# Recognizing an exposed strand on a Rhodobacterales thioesterase domain

The target was a thioesterase domain-containing protein from Rhodobacterales, with this sequence: MSDPLPNIPLVTPLNAQQLKTAGVPEGWNFGQADRVRFHELDALNHVNNIVYLRWFEDIRIPYFHAHAITSYDSENDPQVVLATNFARYFKPMFLSETYVIAARAASFRNSSFVLEYGIFVDGELRCGGETVVVTLEHDGKTKRPLSAQVIAALTADGASKAE

The starting design was an 83-residue minibinder: SALDDLLERAIEHTEFTEDEKEEFRDFARRYFAAFVNGDFTSATFSLFIDGYEIYLYFYPGLIQLLLIDPRGEEYRDKAYYPR

The two are predicted to dock like this:
Amino acid sequence: MSDPLPNIPLVTPLNAQQLKTAGVPEGWNFGQADRVRFHELDALNHVNNIVYLRWFEDIRIPYFHAHAITSYDSENDPQVVLATNFARYFKPMFLSETYVIAARAASFRNSSFVLEYGIFVDGELRCGGETVVVTLEHDGKTKRPLSAQVIAALTADGASKAE
Amino acid sequence: SALDDLLERAIEHTEFTEDEKEEFRDFARRYFAAFVNGDFTSATFSLFIDGYEIYLYFYPGLIQLLLIDPRGEEYRDKAYYPR
Repeated sequence: MSDPLPNIPLVTPLNAQQLKTAGVPEGWNFGQADRVRFHELDALNHVNNIVYLRWFEDIRIPYFHAHAITSYDSENDPQVVLATNFARYFKPMFLSETYVIAARAASFRNSSFVLEYGIFVDGELRCGGETVVVTLEHDGKTKRPLSAQVIAALTADGASKAE
Repeated sequence: SALDDLLERAIEHTEFTEDEKEEFRDFARRYFAAFVNGDFTSATFSLFIDGYEIYLYFYPGLIQLLLIDPRGEEYRDKAYYPR
């Protein structure tokens, strides 16, 4: 059985060149490849819609680490919460499909930013989405401004300030 | 509209401030418009305000709502709308 992505490691952050090799369209600089597992299917043998939101969450962790947003293990790191989640489903996904989930920064405000997601199988967009992420102080209530380092990282990933 | 009526019924199950009510309406209207005007078969929108979790599931002709309050109590509703 041939490997659909022979030079792309699974469950490992991918850079823009690796995404291009995997057939992901231009404009994505961060992602991961994985396979659909049996427990992710609903009774109709399609990936359950809630699973896509879980995949968005899974890619956020390494994304936040790679872009200096938080590593979840320092008392100086912000609390990171979601204001919204939005998923758009174009075509169902099935057992054992190999997919690439890609994430990029779309925009930012003083204490929040928007991540955009694409989930691709053989270069075809199956699901897209976005998350509004808010950074807070450790009290879980007070908005914490994005640092200059974070703004630079989001900007390098394509984000612009929203107004 | 069918969406607005659904949102107002859901709001009755909350202790939202007036600002939070308007935030909910604005997000829901915007993402529903994105769904209706888009080329995708369904969509899921979720909103997290003040310990509430609100999920809207958009389908052709149908909107489903799930609201979970801060104590974990659920409210479910739906609305049909013309395609």

The site centered on a target strand running from L82 to Y89, together with the loop that followed it, E130 on another strand and nearby helical residues. The binder's first strand paired with this edge through backbone hydrogen bonds, while its second helix and second strand laid aromatic side chains against the target.

All structures and effects on binding were computational predictions, and none was measured. Each round was compared with the baseline, the best design up to that point.

## 1. Y31L

Binder Y31, on the second helix, packed against target F86 and E130 and hydrogen-bonded to E130. Next to the baseline, the Y31L variant was predicted to bind far worse, and it was dropped.

No reliable model of the complex emerged. Leucine lacks both the aromatic ring and the hydroxyl, so it probably could neither cover F86 as well nor satisfy the E130 carboxylate.

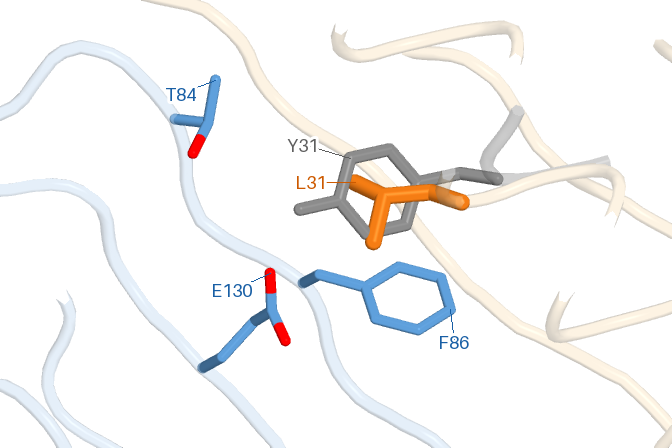
Y31L beside target T84, F86 and E130, with the old side chain gray, the new one orange and target residues blue. The close-ups each come from a single predicted structure, whose polar contacts are dashed; some don't hold up in repeat predictions, and the text doesn't count them.

## 2. S42A, T44V and F45L

These mutations lay on the binder's first strand. S42 paired with the backbone of target Y89, and F45 rested on target T84 and F86. T44 paired with target A87 and met Y89 through packing and a hydrogen bond. Incorporating all three was predicted to leave affinity about the same, and the baseline stayed.

Backbone pairing survived. V44 lost the hydrogen bond to Y89 and L45 lost T84, but binder Y31 and L47 gained contact with T84, which may have compensated.

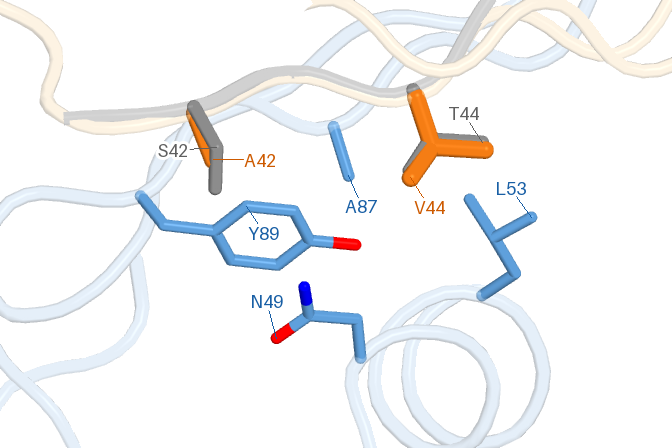
T44V and S42A with target N49, L53, A87 and Y89.

## 3. F40H, A43K and F48D

Binder F40 lay against target R88 and F90, A43 against F86, and F48 against L82 while pairing with A83. Predicted affinity after these mutations stood far below that of the baseline, and they were discarded.

The binder could not be placed with confidence. Putting polar or charged groups at nonpolar contacts was a plausible cause, though no single mutation could be blamed.

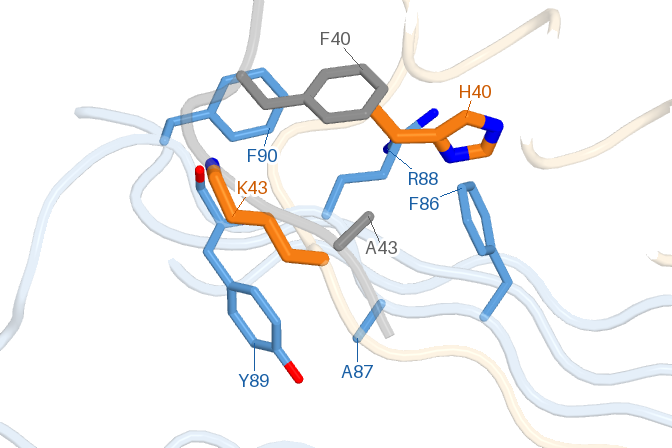
A43K and F40H, laid onto the earlier design's pose, with target F86 through F90.

## 4. D39N

Binder D39, in a loop, only grazed target F90. The D39N variant was predicted to bind about as well as the baseline and was not retained.

Asparagine made the same glancing contact, suggesting that the charge mattered little at this peripheral position.

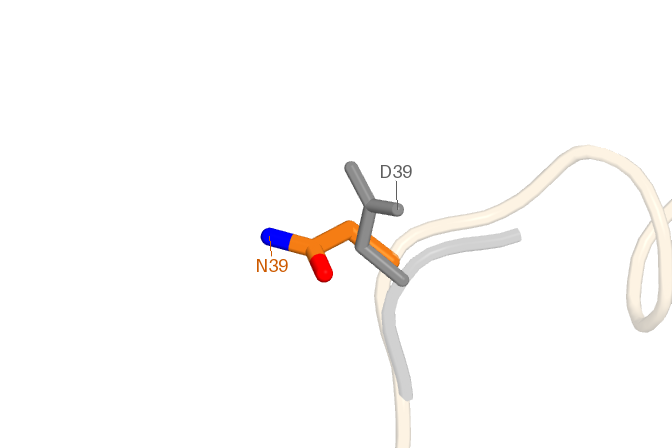
D39N, with no target residue near enough to be drawn.

## 5. S46Q

Binder S46 engaged target N85 through backbone pairing alone. Incorporating S46Q was predicted to boost affinity, and the variant became the baseline.

Glutamine kept the pairing, packed against N85 and added a hydrogen bond to it, while binder A43 gained contact with target R88. The longer side chain probably helped by reaching across the paired strands, where amides can serve each other as donor and acceptor.

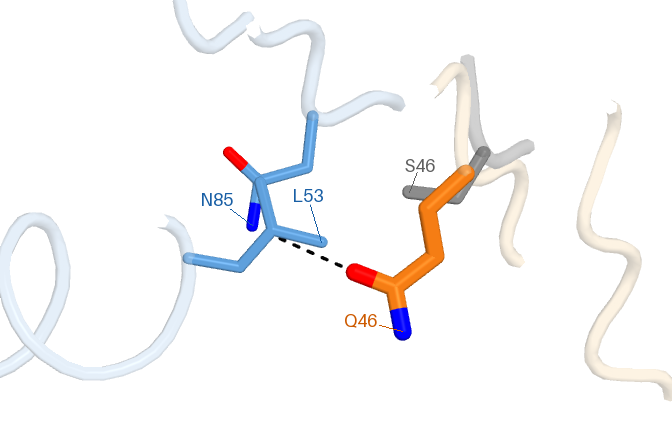
S46Q with target L53 and N85.

## 6. A43M and L47E

Binder A43 sat against target F86 and R88, and L47 brushed target A83 and T84. Computed affinity after A43M and L47E fell far below that of the baseline, which was kept.

The model gave no dependable binding arrangement. Methionine may have crowded a space suited to alanine, or glutamate may have been poorly solvated beside the interface; the round could not separate these effects.

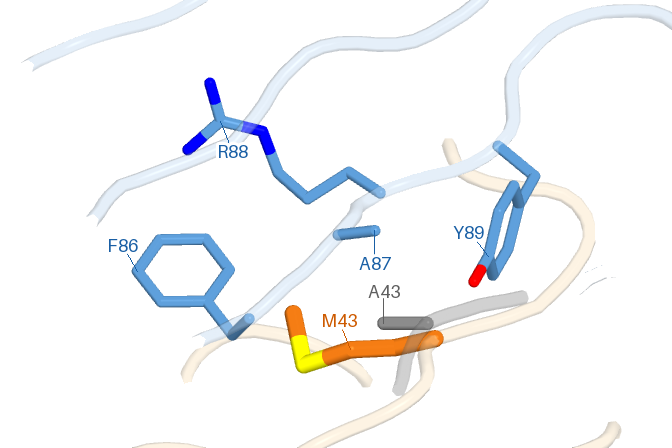
A43M with target F86, A87, R88 and Y89.

## 7. A43M and Y59S

A43M again replaced the alanine facing target F86 and R88, this time with a mutation at binder Y59, which lightly touched target N49. Next to the baseline, the variant was predicted to bind far worse and was set aside.

M43 merely skimmed target A87 and Y89, and S59 had no stable partner. Binder Y31 lost its packing on target E130, as did F58 on F86. Both variants carrying A43M fared badly, suggesting that bulk here pushed the surfaces apart, although it was never tested alone.

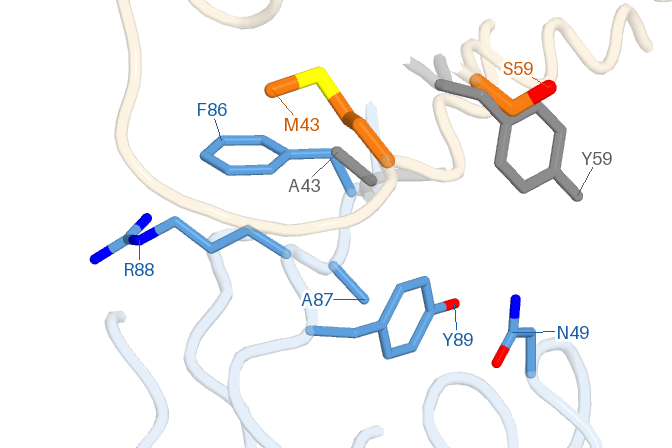
A43M and Y59S with target N49 and F86 through Y89.

## 8. F40P

Binder F40 occupied the loop just before the first strand, touching target R88 and F90. Introducing F40P was predicted to raise affinity, and it was carried forward.

Proline retained those partners, and binder A34 now reached target F86. Because proline restricts the backbone, it may have shaped the loop so that the helix settled closer to the target.

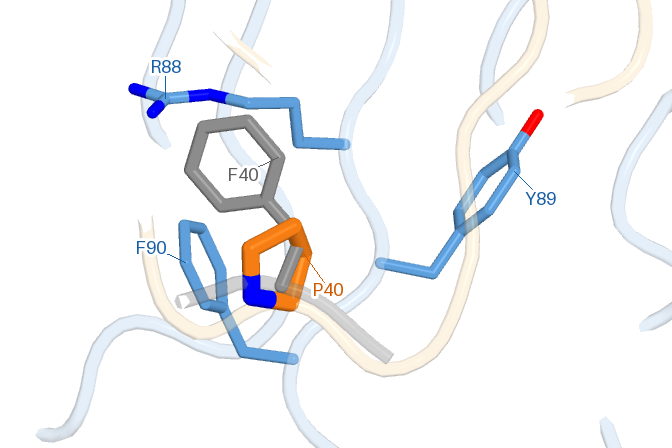
F40P with target R88, Y89 and F90.

## 9. T41L and F45L

Binder T41 bonded to the backbone of target Y89 through both its own backbone and its hydroxyl, and F45 covered target T84 and F86. Modelled affinity after T41L and F45L stood above that of the baseline, and both were adopted.

L41 kept the backbone pairing and traded the hydroxyl bond for packing on target F90. L45 held only F86, while binder Y31 gained packing and a hydrogen bond with target T84. Binder F27 reached target A83, and Q46 lost contact with L53. The nonpolar contact with F90 and a closer helix may both have contributed, but neither mutation was isolated.

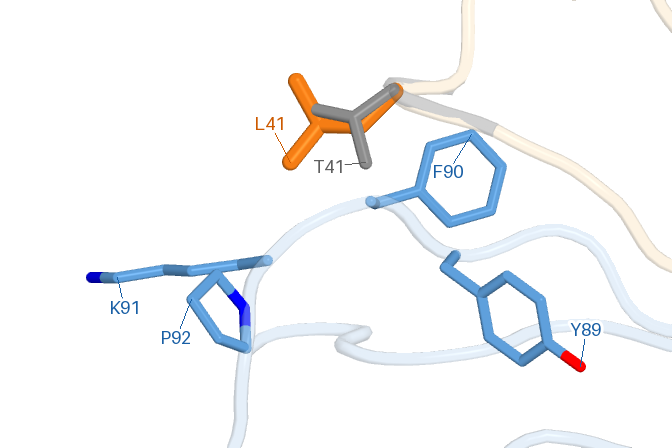
T41L with target Y89, F90, K91 and P92.

## 10. P40I

Binder P40 rested on target R88 and F90. Compared with the baseline, the P40I variant was expected to bind worse, so proline stayed.

Isoleucine touched the same residues, but binder A34 lost target F86 and A43 lost R88. This suggested that position 40 acted partly by positioning its neighbors.

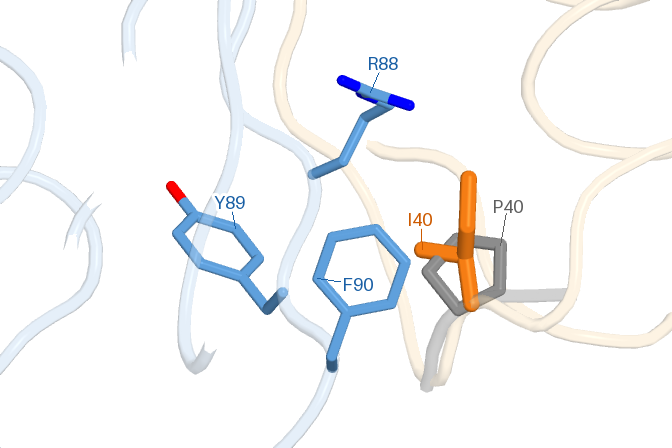
P40I with target R88, Y89 and F90.

## 11. P40Q and F58S

Binder P40 contacted target R88 and F90, while F58, on the second strand, leaned on target F86. Incorporating P40Q and F58S was predicted to reduce affinity, and neither was kept.

Q40 preserved the loop's contacts, but S58 made no lasting contact with the target. Uncovering part of F86, loosening the loop, or both could have accounted for the decline.

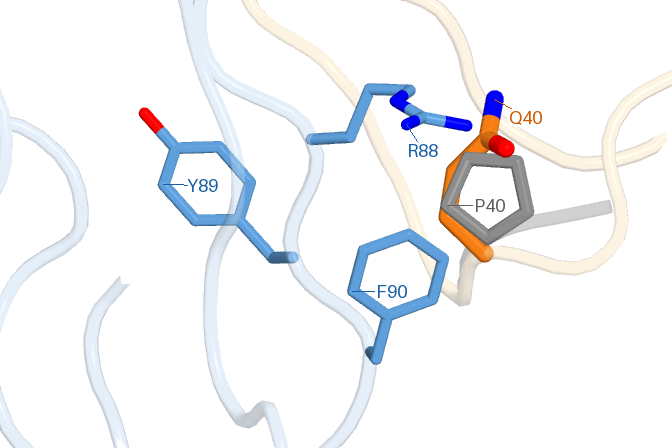
P40Q with target R88, Y89 and F90.

## 12. Y31K and Q46T

Binder Y31 packed against target T84, F86 and E130, hydrogen-bonding to T84 and E130. Q46 engaged target N85 through side chain and backbone. Predicted affinity after Y31K and Q46T lay below that of the baseline, which remained in place.

K31 still touched F86 and formed a salt bridge with E130 but lost T84, and T46 kept only backbone pairing. Binder F27 shifted from target A83 to V132, F48 moved its packing from L82 to A83, and the A34 backbone bonded to R88. The new contacts apparently did not repay the combined loss of ring and amide.

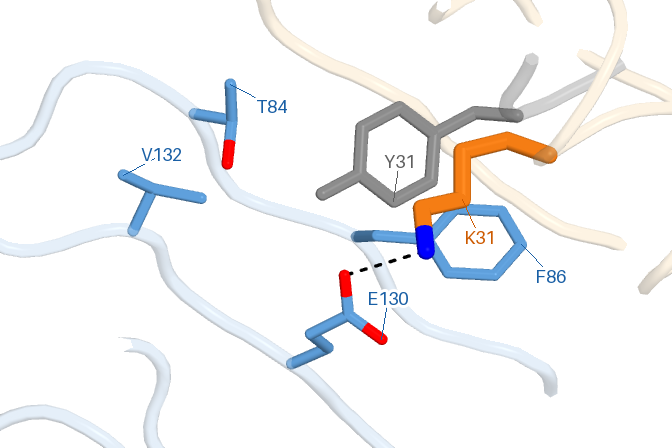
Y31K with target T84, F86, E130 and V132.

## 13. L41H

Binder L41 paired with target Y89 and lay against F90. Next to the baseline, the L41H variant was predicted to bind about equally well, and leucine was retained.

Histidine reproduced these interactions, so its ring seemed an adequate substitute against F90.

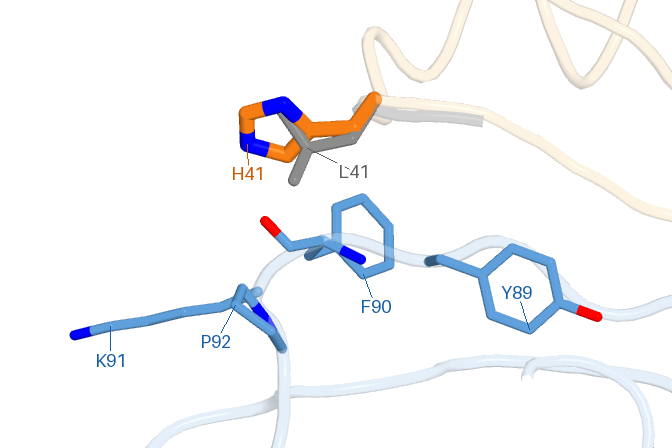
L41H with target Y89, F90, K91 and P92.

## 14. P40Y and T44V

Binder P40 met target R88 and F90, while T44 paired with target A87 and both packed against and hydrogen-bonded to Y89. Adding P40Y and T44V was predicted to lower affinity, and the baseline was unchanged.

Y40 kept the loop's partners, but binder A34 lost target F86. V44 gave up the hydrogen bond to Y89 and, with Q46, gained contact with target L53. Since T44V had been tolerated within round 2, losing proline was the likelier cause, though an unproven one.

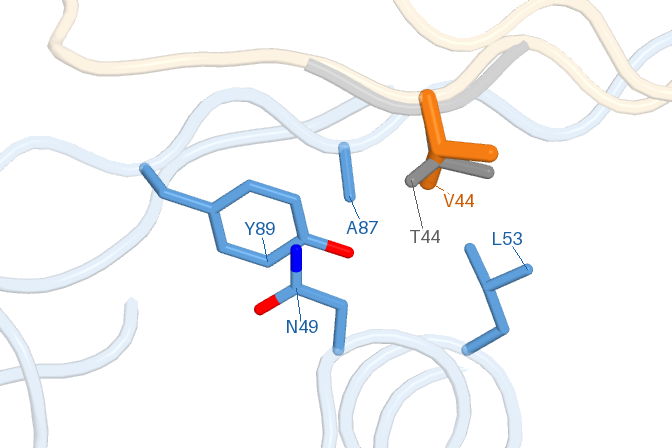
T44V with target N49, L53, A87 and Y89.

## 15. R30K, A34D and L47I

On the binder's second helix, R30 had no consistent target contact and A34 touched target F86. On its first strand, L47 rested on target T84. Computed affinity after these mutations stood above that of the baseline, and all three were carried forward.

K30 formed a salt bridge with target E130, and D34 formed one with R88 while still touching F86. I47 only grazed A83 and T84. Binder Q46 and F48 gained packing on target L53 and A83, respectively, whereas Y31 lost its hydrogen bond to T84 and A43 lost R88. Complementary charges probably outweighed these losses and the closeness of D34 to the like-charged E130, but the gain belonged to the set.

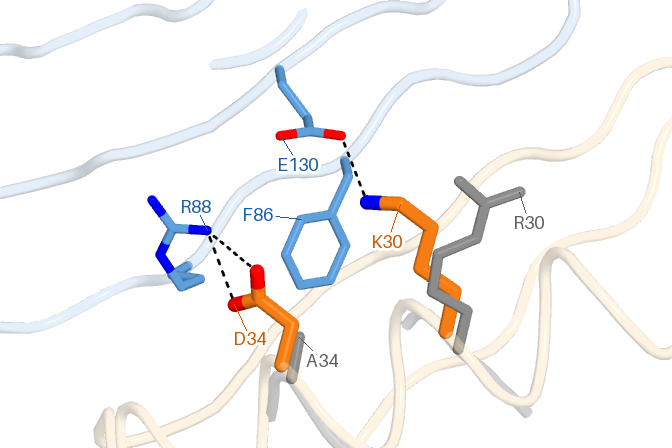
A34D and R30K with target F86, R88 and E130.

## 16. I47P

Binder I47 made only marginal contact with target A83 and T84. Relative to the baseline, the I47P variant was predicted to bind worse and was rejected.

P47 was similarly marginal, but neighboring Q46 lost its side-chain contacts with target N85 and L53, while F48 gained packing on T84 and N85. Proline lacks a backbone NH and fits poorly within strands, so it probably distorted this one.

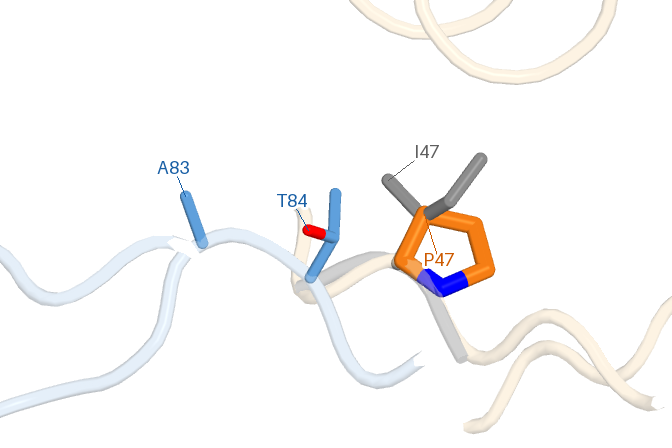
I47P with target A83 and T84.

## 17. P40V

Binder P40 still sat against target R88 and F90. Incorporating P40V was not predicted to alter affinity appreciably, and proline was kept.

Valine held the same partners, and binder A43 regained R88. The contacts did not clearly explain why valine was tolerated when isoleucine was not; its smaller size or the presence of D34 may have mattered.

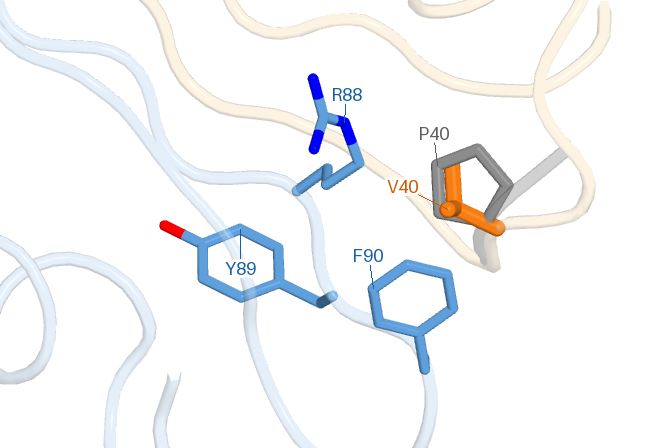
P40V with target R88, Y89 and F90.

## What the target asked of a binder

The best design came from round 15 and carried R30K, A34D, F40P, T41L, F45L, S46Q and L47I. It was predicted to bind far better than the start, with a confidently modelled interface.

Its sequence was: SALDDLLERAIEHTEFTEDEKEEFRDFARKYFADFVNGDPLSATLQIFIDGYEIYLYFYPGLIQLLLIDPRGEEYRDKAYYPR

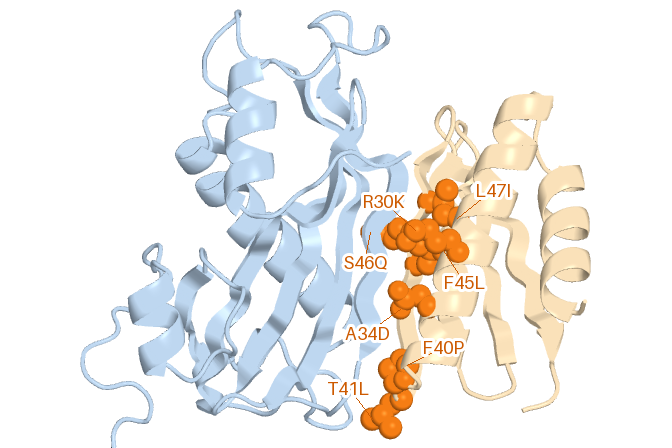
The final complex, with the target pale blue, the binder pale orange and side chains that differ from the start as orange spheres.

The predictions favored a regular binder strand, spanning positions 41 to 48, paired with target A83, N85, A87 and Y89. Along it, they favored glutamine at 46 to engage N85, a small alanine at 43, and leucine or histidine at 41 against F90. The best design also kept T44 beside target Y89 and F48 over L82. In the preceding loop, a compact residue suited position 40: proline or, in the final background, valine.

Target F86 was the nonpolar center, surrounded by binder Y31, D34, A43, L45 and F58. The models preferred tyrosine at 31, which combined packing with a hydrogen bond to target E130. At the rim, they favored a set that placed lysine at 30 opposite E130 and aspartate at 34 opposite R88.

The predictions argued against leucine at 31, isoleucine at 40 and proline at 47. On the weaker evidence of combined mutations, they also disfavored bulk at 43, acidic residues at 47 or 48, and removal of the aromatic ring at 58.